# Changing a nanobody against an Agromyces peptidase inhibitor family I36 protein

A threonine on a strand stands out in this binding site, with both its side chain and its backbone available to an approaching partner. It belongs to the target, a peptidase inhibitor family I36 protein from Agromyces, and the binder is a nanobody of 123 residues. All structures and binding outcomes here are computed predictions, and none comes from an experiment.

Target sequence, possibly one domain of the protein: MQVRINQVLSEFPGGIQTAANEVSWGNGDVVLTIADPNSPSALSIGGCATGAHCVFSASNLTGSMMTFNSCATQSVAPLGAAVRSIANARSSVAVRAYNDLGALGSVTANSWANTSWATTKVGC

Starting nanobody: QVQLQESGGGLVQAGGSLRLSCAASGQFSSDARLGWFRQAPGKEREFVALIYWSSGSTYYADSVQGRFTISRDNAETTVYLQMNSLKPEDTAVYYCAAIQRPSPDSGRLRIYWGQGTQVTVSS

Backbone model:
Amino acid sequence: MQVRINQVLSEFPGGIQTAANEVSWGNGDVVLTIADPNSPSALSIGGCATGAHCVFSASNLTGSMMTFNSCATQSVAPLGAAVRSIANARSSVAVRAYNDLGALGSVTANSWANTSWATTKVGC
Amino acid sequence: QVQLQESGGGLVQAGGSLRLSCAASGQFSSDARLGWFRQAPGKEREFVALIYWSSGSTYYADSVQGRFTISRDNAETTVYLQMNSLKPEDTAVYYCAAIQRPSPDSGRLRIYWGQGTQVTVSS
Repeated sequence: MQVRINQVLSEFPGGIQTAANEVSWGNGDVVLTIADPNSPSALSIGGCATGAHCVFSASNLTGSMMTFNSCATQSVAPLGAAVRSIANARSSVAVRAYNDLGALGSVTANSWANTSWATTKVGC
Repeated sequence: QVQLQESGGGLVQAGGSLRLSCAASGQFSSDARLGWFRQAPGKEREFVALIYWSSGSTYYADSVQGRFTISRDNAETTVYLQMNSLKPEDTAVYYCAAIQRPSPDSGRLRIYWGQGTQVTVSS
């Protein structure tokens, strides 16, 4: 676990480790939660926080997760894996997925989807 | 909302010990984690140690494992960092931090910082 956290902190500067398996950027604006079956004190692993949108490294909202609190278009690279599912826990806006060439698709408010898109960024 | 005040920093010789204190006040959720970070001149702020408030579980950076001990006083919401076998590379400003989601209905993680206390380890 800590080896992977250290790699994330080195590759993506400005992160703050906020738990054994968690890194935050921008004072909680973006949060990476690495899947850890040995982290019993975490509130929720695999749950997307109300009012945010999230990307997951596995289908059905499982695996490692990134949480995005702002609607700014931001990189999913810290996930360290392909995006396999997306949750939109926002009440009124769609979440858009992009690659380097343009828009790939969207997830409507209060919904989620599995995806095979080559997603590199998300925003809303 | 959350206020943090560090104390106990100073100048100490290599091999010495120092104990930092952090007085915390305000409202804390069951998700609260309190801990210590440090920043040396020209470097990014780095994780040192943290304690999960509800469980009391502790976690340390590899660079301080076995030398530093984080602890708490539940009655007064105070967090301590006992630093033993200090090295010149431990020289930094040490920050107390509180990390939590403010309520179960708020999804956003918040980080609250103290003002910092200087630790200088001379050889």

Numbering runs sequentially along each chain and follows no antibody scheme. In the starting model, target Thr18 meets Ile99, Leu109 and Ile111 of the binder's CDR3 loop, and its backbone accepts a hydrogen bond from Arg33 of CDR1. The binder's CDR2 covers target Ala19 and Ala20, while its framework lies against target Ile16 and Gln17.

1. With binder Asp105 to Thr and Leu109 to Asn, both in CDR3, predicted binding appears greatly diminished. Asp105 only grazes target Thr50, whereas Leu109 rests against target Thr18 and Val31. The variant cannot be placed reliably, so its contacts are unknown. A polar amide probably suits those methyl-bearing residues poorly, although either change could be responsible. The starting design stays.

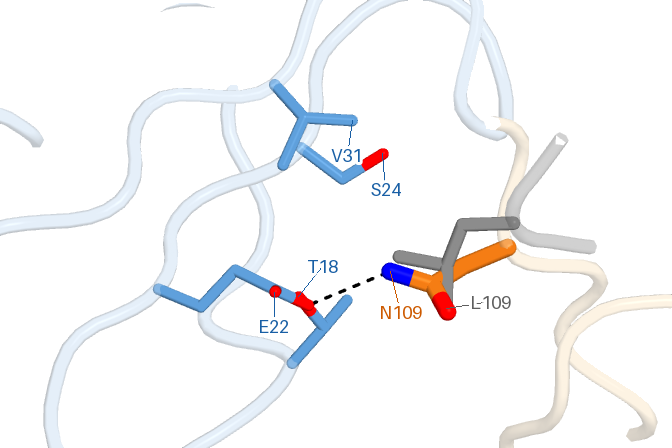
Binder Leu109 to Asn, with the old side chain in gray, the new one in orange, and target Thr18, Glu22, Ser24 and Val31 in blue. Here and below, any dashes link polar atoms that lie close in one sampled model; the text follows the consensus of the predictions, so the two can differ.

2. With the starting design as the baseline, binder Leu34 to Met and Tyr59 to Phe raise predicted affinity. Position 34, in CDR1, makes no lasting target contact either way. In CDR2, Tyr59 lies against target Ala20, and Phe59 reaches Ala19 as well. Dropping the hydroxyl may suit these small nonpolar residues, but an indirect effect of Met34 is also possible. Both changes carry forward.

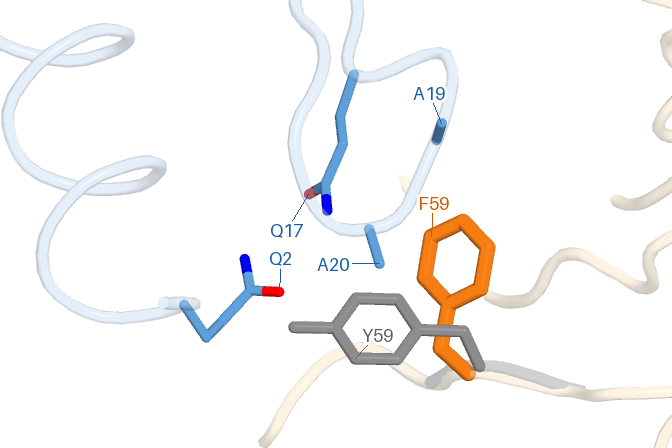
Binder Tyr59 to Phe, with target Gln2, Gln17, Ala19 and Ala20.

3. The computed binding call for Gly107 to Pro and Ile111 to Leu, in the binder's CDR3, is a large loss. Gly107 brushes target Ala49 and Thr50. Ile111 sits against target Ile16 and Thr18, and its backbone hydrogen bonds to target Asn27. No trustworthy arrangement emerges for the variant. Proline restricts the backbone and leucine moves a side-chain branch, so either might disturb the loop's fit. Neither is kept.

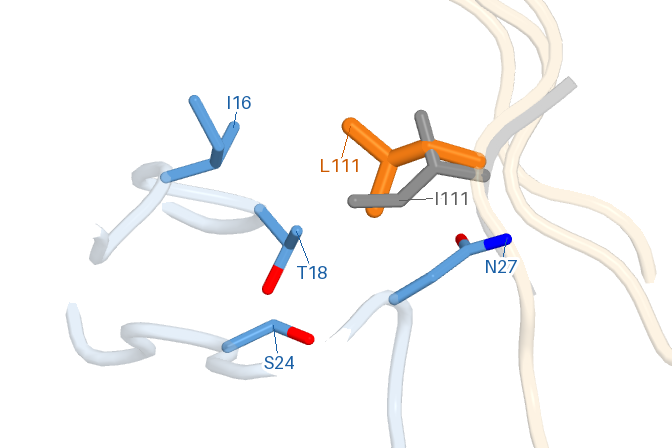
Binder Ile111 to Leu, with target Ile16, Thr18, Ser24 and Asn27.

4. The predicted outcome for binder Leu50 to Asn and Leu109 to Val, compared with the best design so far, is a heavy loss. Leu50 of CDR2 now leans on target Thr18, while Leu109 spans target Thr18 and Val31. The variant's position is uncertain. Making one leucine polar and shortening the other plausibly thins the nonpolar cover around Thr18. Both leucines stay.

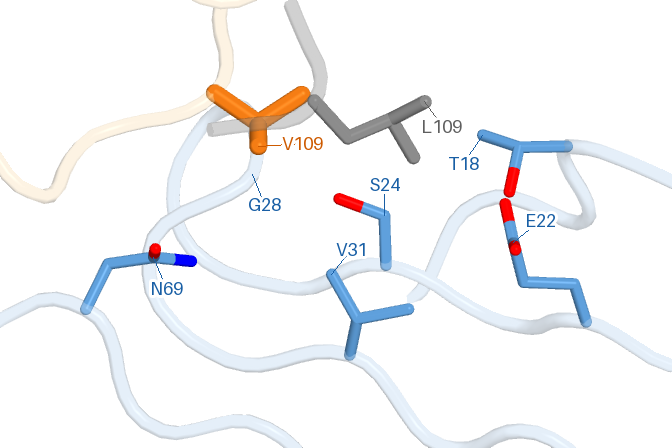
Binder Leu109 to Val, with target Thr18, Glu22, Ser24, Gly28, Val31 and Asn69.

5. Modelled binding after binder Ser106 to Asn is about the same. This CDR3 serine skims target Thr50, and the asparagine skims both Ala49 and Thr50. Exchanging small polar residues at such a loose contact seems to matter little, and the change is not adopted.

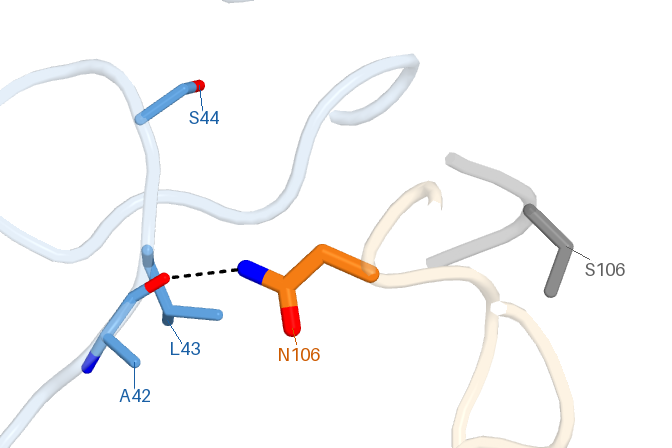
Binder Ser106 to Asn, with the old binder laid onto the new pose and target Ala42, Leu43 and Ser44 drawn.

6. Following binder Leu50 to Tyr and Leu109 to His, expected affinity decreases sharply from the best design so far. Both leucines touch target Thr18, and Leu109 also meets Val31, but the variant has no dependable placement. Bulkier, more polar rings may fit this surface poorly, though their separate effects are unknown. Both changes are discarded.

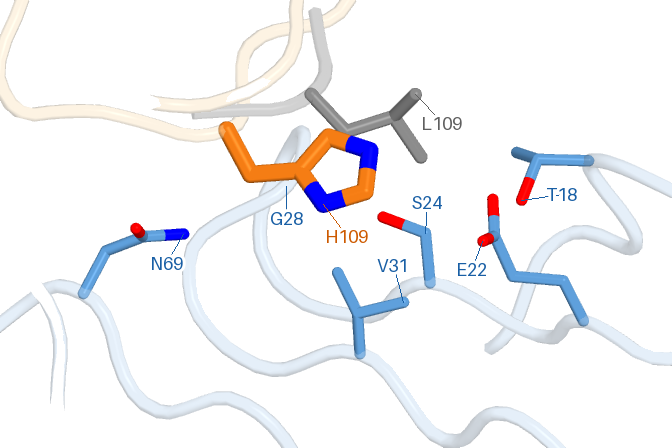
Binder Leu109 to His, with target Thr18, Glu22, Ser24, Gly28, Val31 and Asn69.

7. In the presence of Gly107 to Ala and Arg110 to Tyr in the binder's CDR3, predicted binding appears diminished. Ala107 settles against target Ala49, which glycine only brushes, while Tyr110 loses arginine's faint contact with target Asn27. A closer contact therefore does not guarantee a better design. The loop may need glycine's flexibility, or the tyrosine may be the liability. Neither carries forward.

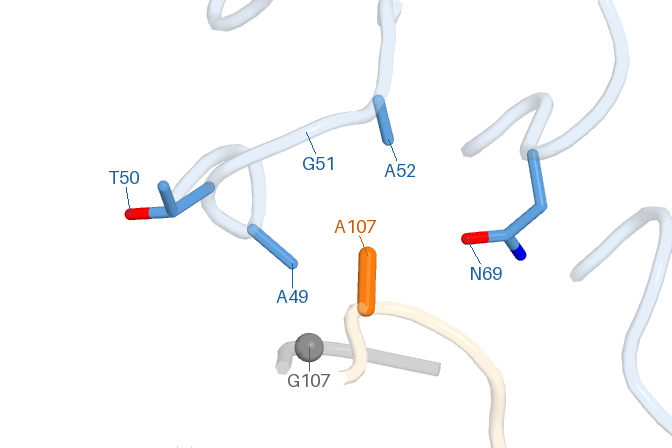
Binder Gly107 to Ala, with target Ala49, Thr50, Gly51, Ala52 and Asn69.

8. Relative to the best design so far, binder Arg110 to Phe raises predicted affinity. Both residues make only glancing contact with target Asn27, so the contacts do not explain the gain. Replacing a flexible, charged side chain with a nonpolar ring might influence the shape of CDR3. As the only change, Phe110 earns the credit and is kept.

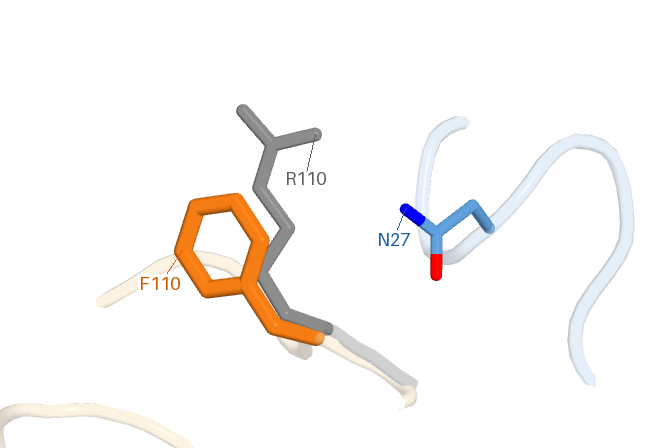
Binder Arg110 to Phe, with target Asn27.

9. The computed binding call for binder Phe59 to Leu and Ser106 to Asn is a gain. Leu59 retains the contact with target Ala20 but gives up Ala19, while position 106 stays loosely beside target Ala49 and Thr50. Asn106 alone makes little difference in variant 5, which points toward Leu59, although that comparison predates Phe110. A smaller nonpolar side chain may fit more comfortably, but the contacts show no clear cause. Both changes carry forward.

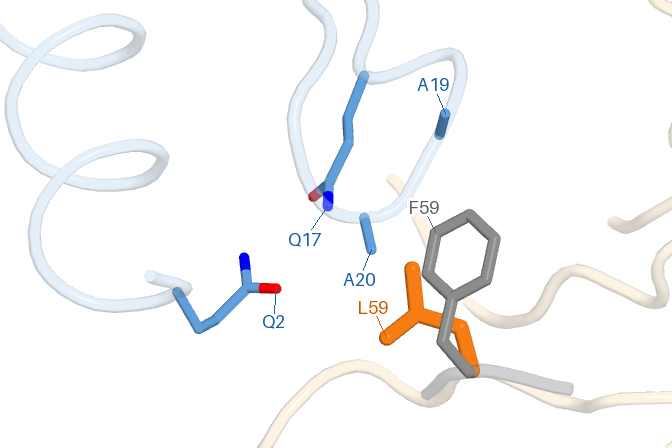
Binder Phe59 to Leu, with target Gln2, Gln17, Ala19 and Ala20.

10. Against the best design so far, the predicted outcome for binder Leu59 to Tyr and Gly107 to Ala is a large loss. Beforehand, Leu59 rests on target Ala20 and Gly107 grazes target Ala49; afterward, the binder cannot be positioned with confidence. The result agrees with the earlier gain on leaving Tyr59 and the earlier loss involving Ala107, without separating the two. Leu59 and Gly107 stay.

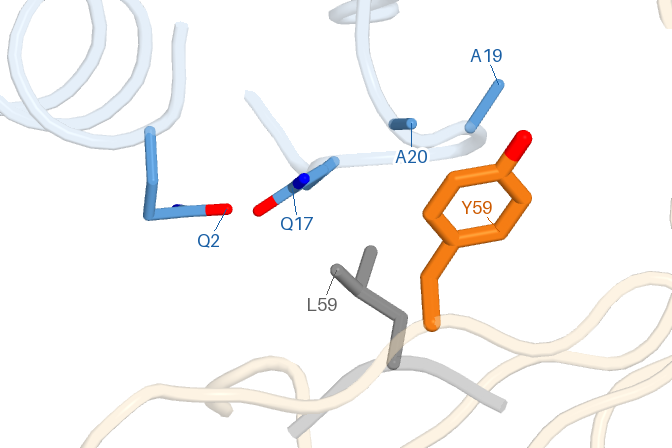
Binder Leu59 to Tyr, with target Gln2, Gln17, Ala19 and Ala20.

11. Predicted binding after binder Phe28 to Leu is essentially unchanged. Neither side chain at this CDR1 position holds a steady contact with the target, which probably explains the tolerance. Phe28 is retained.

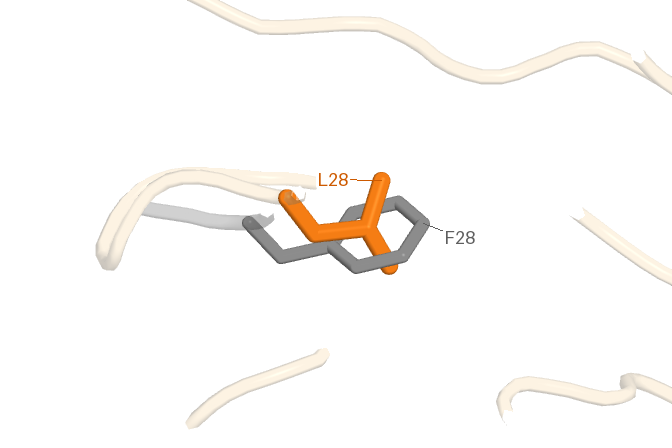
Binder Phe28 to Leu, with no target residue near enough to draw.

12. Following binder Leu50 to Phe and Leu109 to Arg, modelled affinity decreases from the best design so far. Phe50 keeps the contact with target Thr18 and adds Gln17, and binder Phe110 comes to rest against target Asn27. Arg109, however, gives up target Thr18 and Val31 and merely skims Asn27 and Gly28. Losing that nonpolar contact is the likelier cause, though Phe50 is not tested alone. Neither change is kept.

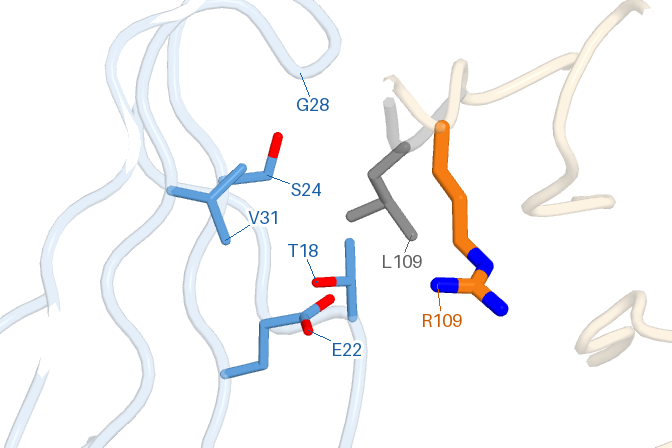
Binder Leu109 to Arg, with target Thr18, Glu22, Ser24, Gly28 and Val31.

13. With binder Tyr52 to Phe and Phe110 to Tyr, computed binding appears much diminished. In CDR2, Phe52 still lies on target Ala19 but lacks the hydroxyl, and the hydrogen bond to the backbone of target Ala20 disappears. Tyr110 loses the light touch on target Asn27, while binder Leu59 gains contact with Ala19. The missing bond is a plausible cause, but Tyr110 also features in the loss in variant 7. Both changes are dropped.

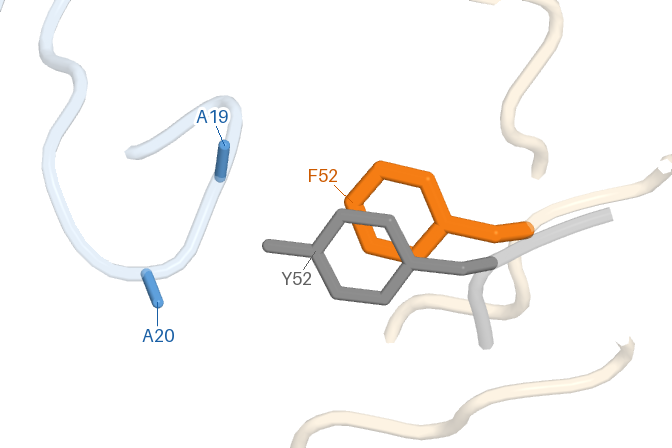
Binder Tyr52 to Phe, with target Ala19 and Ala20.

14. Taking the best design so far as the baseline, binder Tyr52 to Val and Ile111 to His greatly lower predicted affinity. The variant's contacts cannot be read reliably. Valine has neither the ring that covers target Ala19 nor a hydroxyl for the Ala20 backbone, and histidine brings polarity where isoleucine meets target Ile16 and Thr18. Either could account for the loss, and neither is adopted.

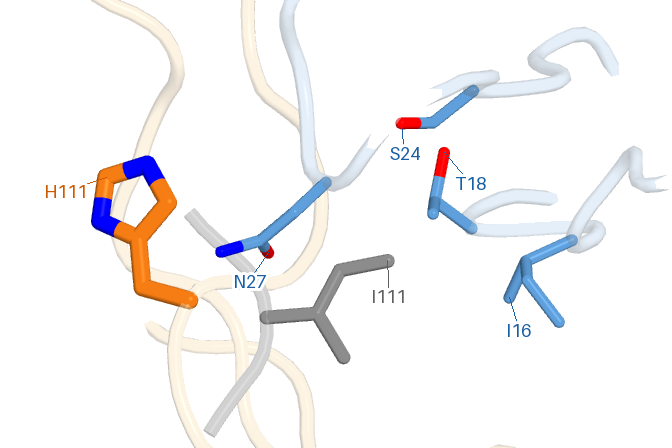
Binder Ile111 to His, with the variant laid onto the earlier design's pose beside target Ile16, Thr18, Ser24 and Asn27.

15. The predicted binding call for binder Arg33 to Ile and Leu50 to Ser is a severe loss. Arg33 forms a salt bridge with target Glu22 and a hydrogen bond to the backbone of target Thr18, the residue that Leu50 also touches. No credible complex emerges for the variant. Isoleucine's side chain can make neither polar interaction and serine offers little nonpolar surface, so both may contribute. Both are rejected.

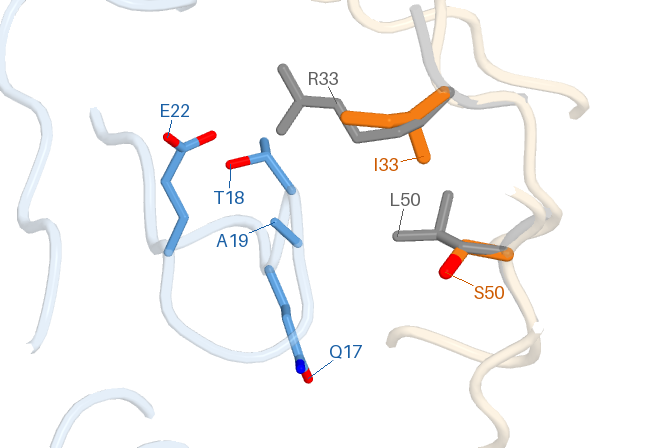
Binder Arg33 to Ile and Leu50 to Ser, with the variant laid onto the earlier design's pose beside target Gln17, Thr18, Ala19 and Glu22.

The best design overall is variant 9, which differs from the start by Leu34 to Met, Tyr59 to Leu, Ser106 to Asn and Arg110 to Phe. It is predicted to bind far better than the starting nanobody, though its modelled interface is only moderately confident.

Final nanobody: QVQLQESGGGLVQAGGSLRLSCAASGQFSSDARMGWFRQAPGKEREFVALIYWSSGSTLYADSVQGRFTISRDNAETTVYLQMNSLKPEDTAVYYCAAIQRPSPDNGRLFIYWGQGTQVTVSS

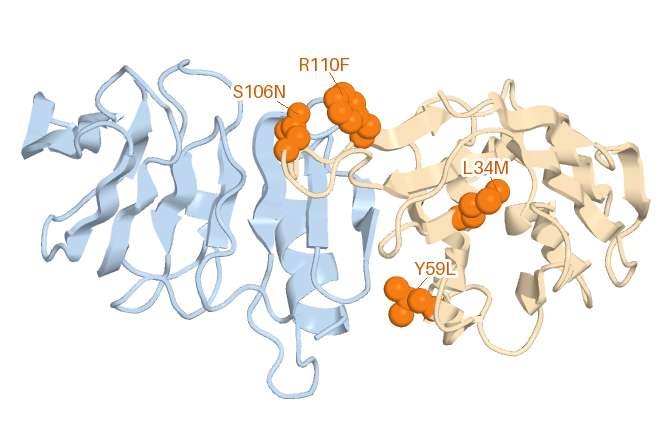
The whole final complex, with the target in pale blue, the binder in pale orange, and side chains that differ from the start as orange spheres.

The predictions favor a binder that surrounds target Thr18 with aliphatic side chains: Leu50, Ile99, Leu109 and Ile111. The aromatic framework residues Phe37, Phe47 and Trp113 extend this cover over target Ile16 and Gln17. Polar partners complete the fit, with binder Arg33 and Arg101 pairing with target Glu22, and binder Tyr52, Glu44 and Arg108 bonding to the target backbone at Ala20, Gly14 and Asn27, respectively. The roles of the framework residues, Ile99, Arg101 and Arg108 rest on the structure alone, since no variant changes them.

Around this core, the predictions favor phenylalanine at binder position 110 and, less certainly, leucine at 59 and glycine at 107. They argue against polar, charged or shorter replacements for Leu109, against tyrosine at 110, and against disturbing Arg33, Leu50, Tyr52 or Ile111. Those warnings all come from paired changes, so each position's share is uncertain. The approach they support is to preserve the nonpolar core and its polar anchors while exploring the binder's edges.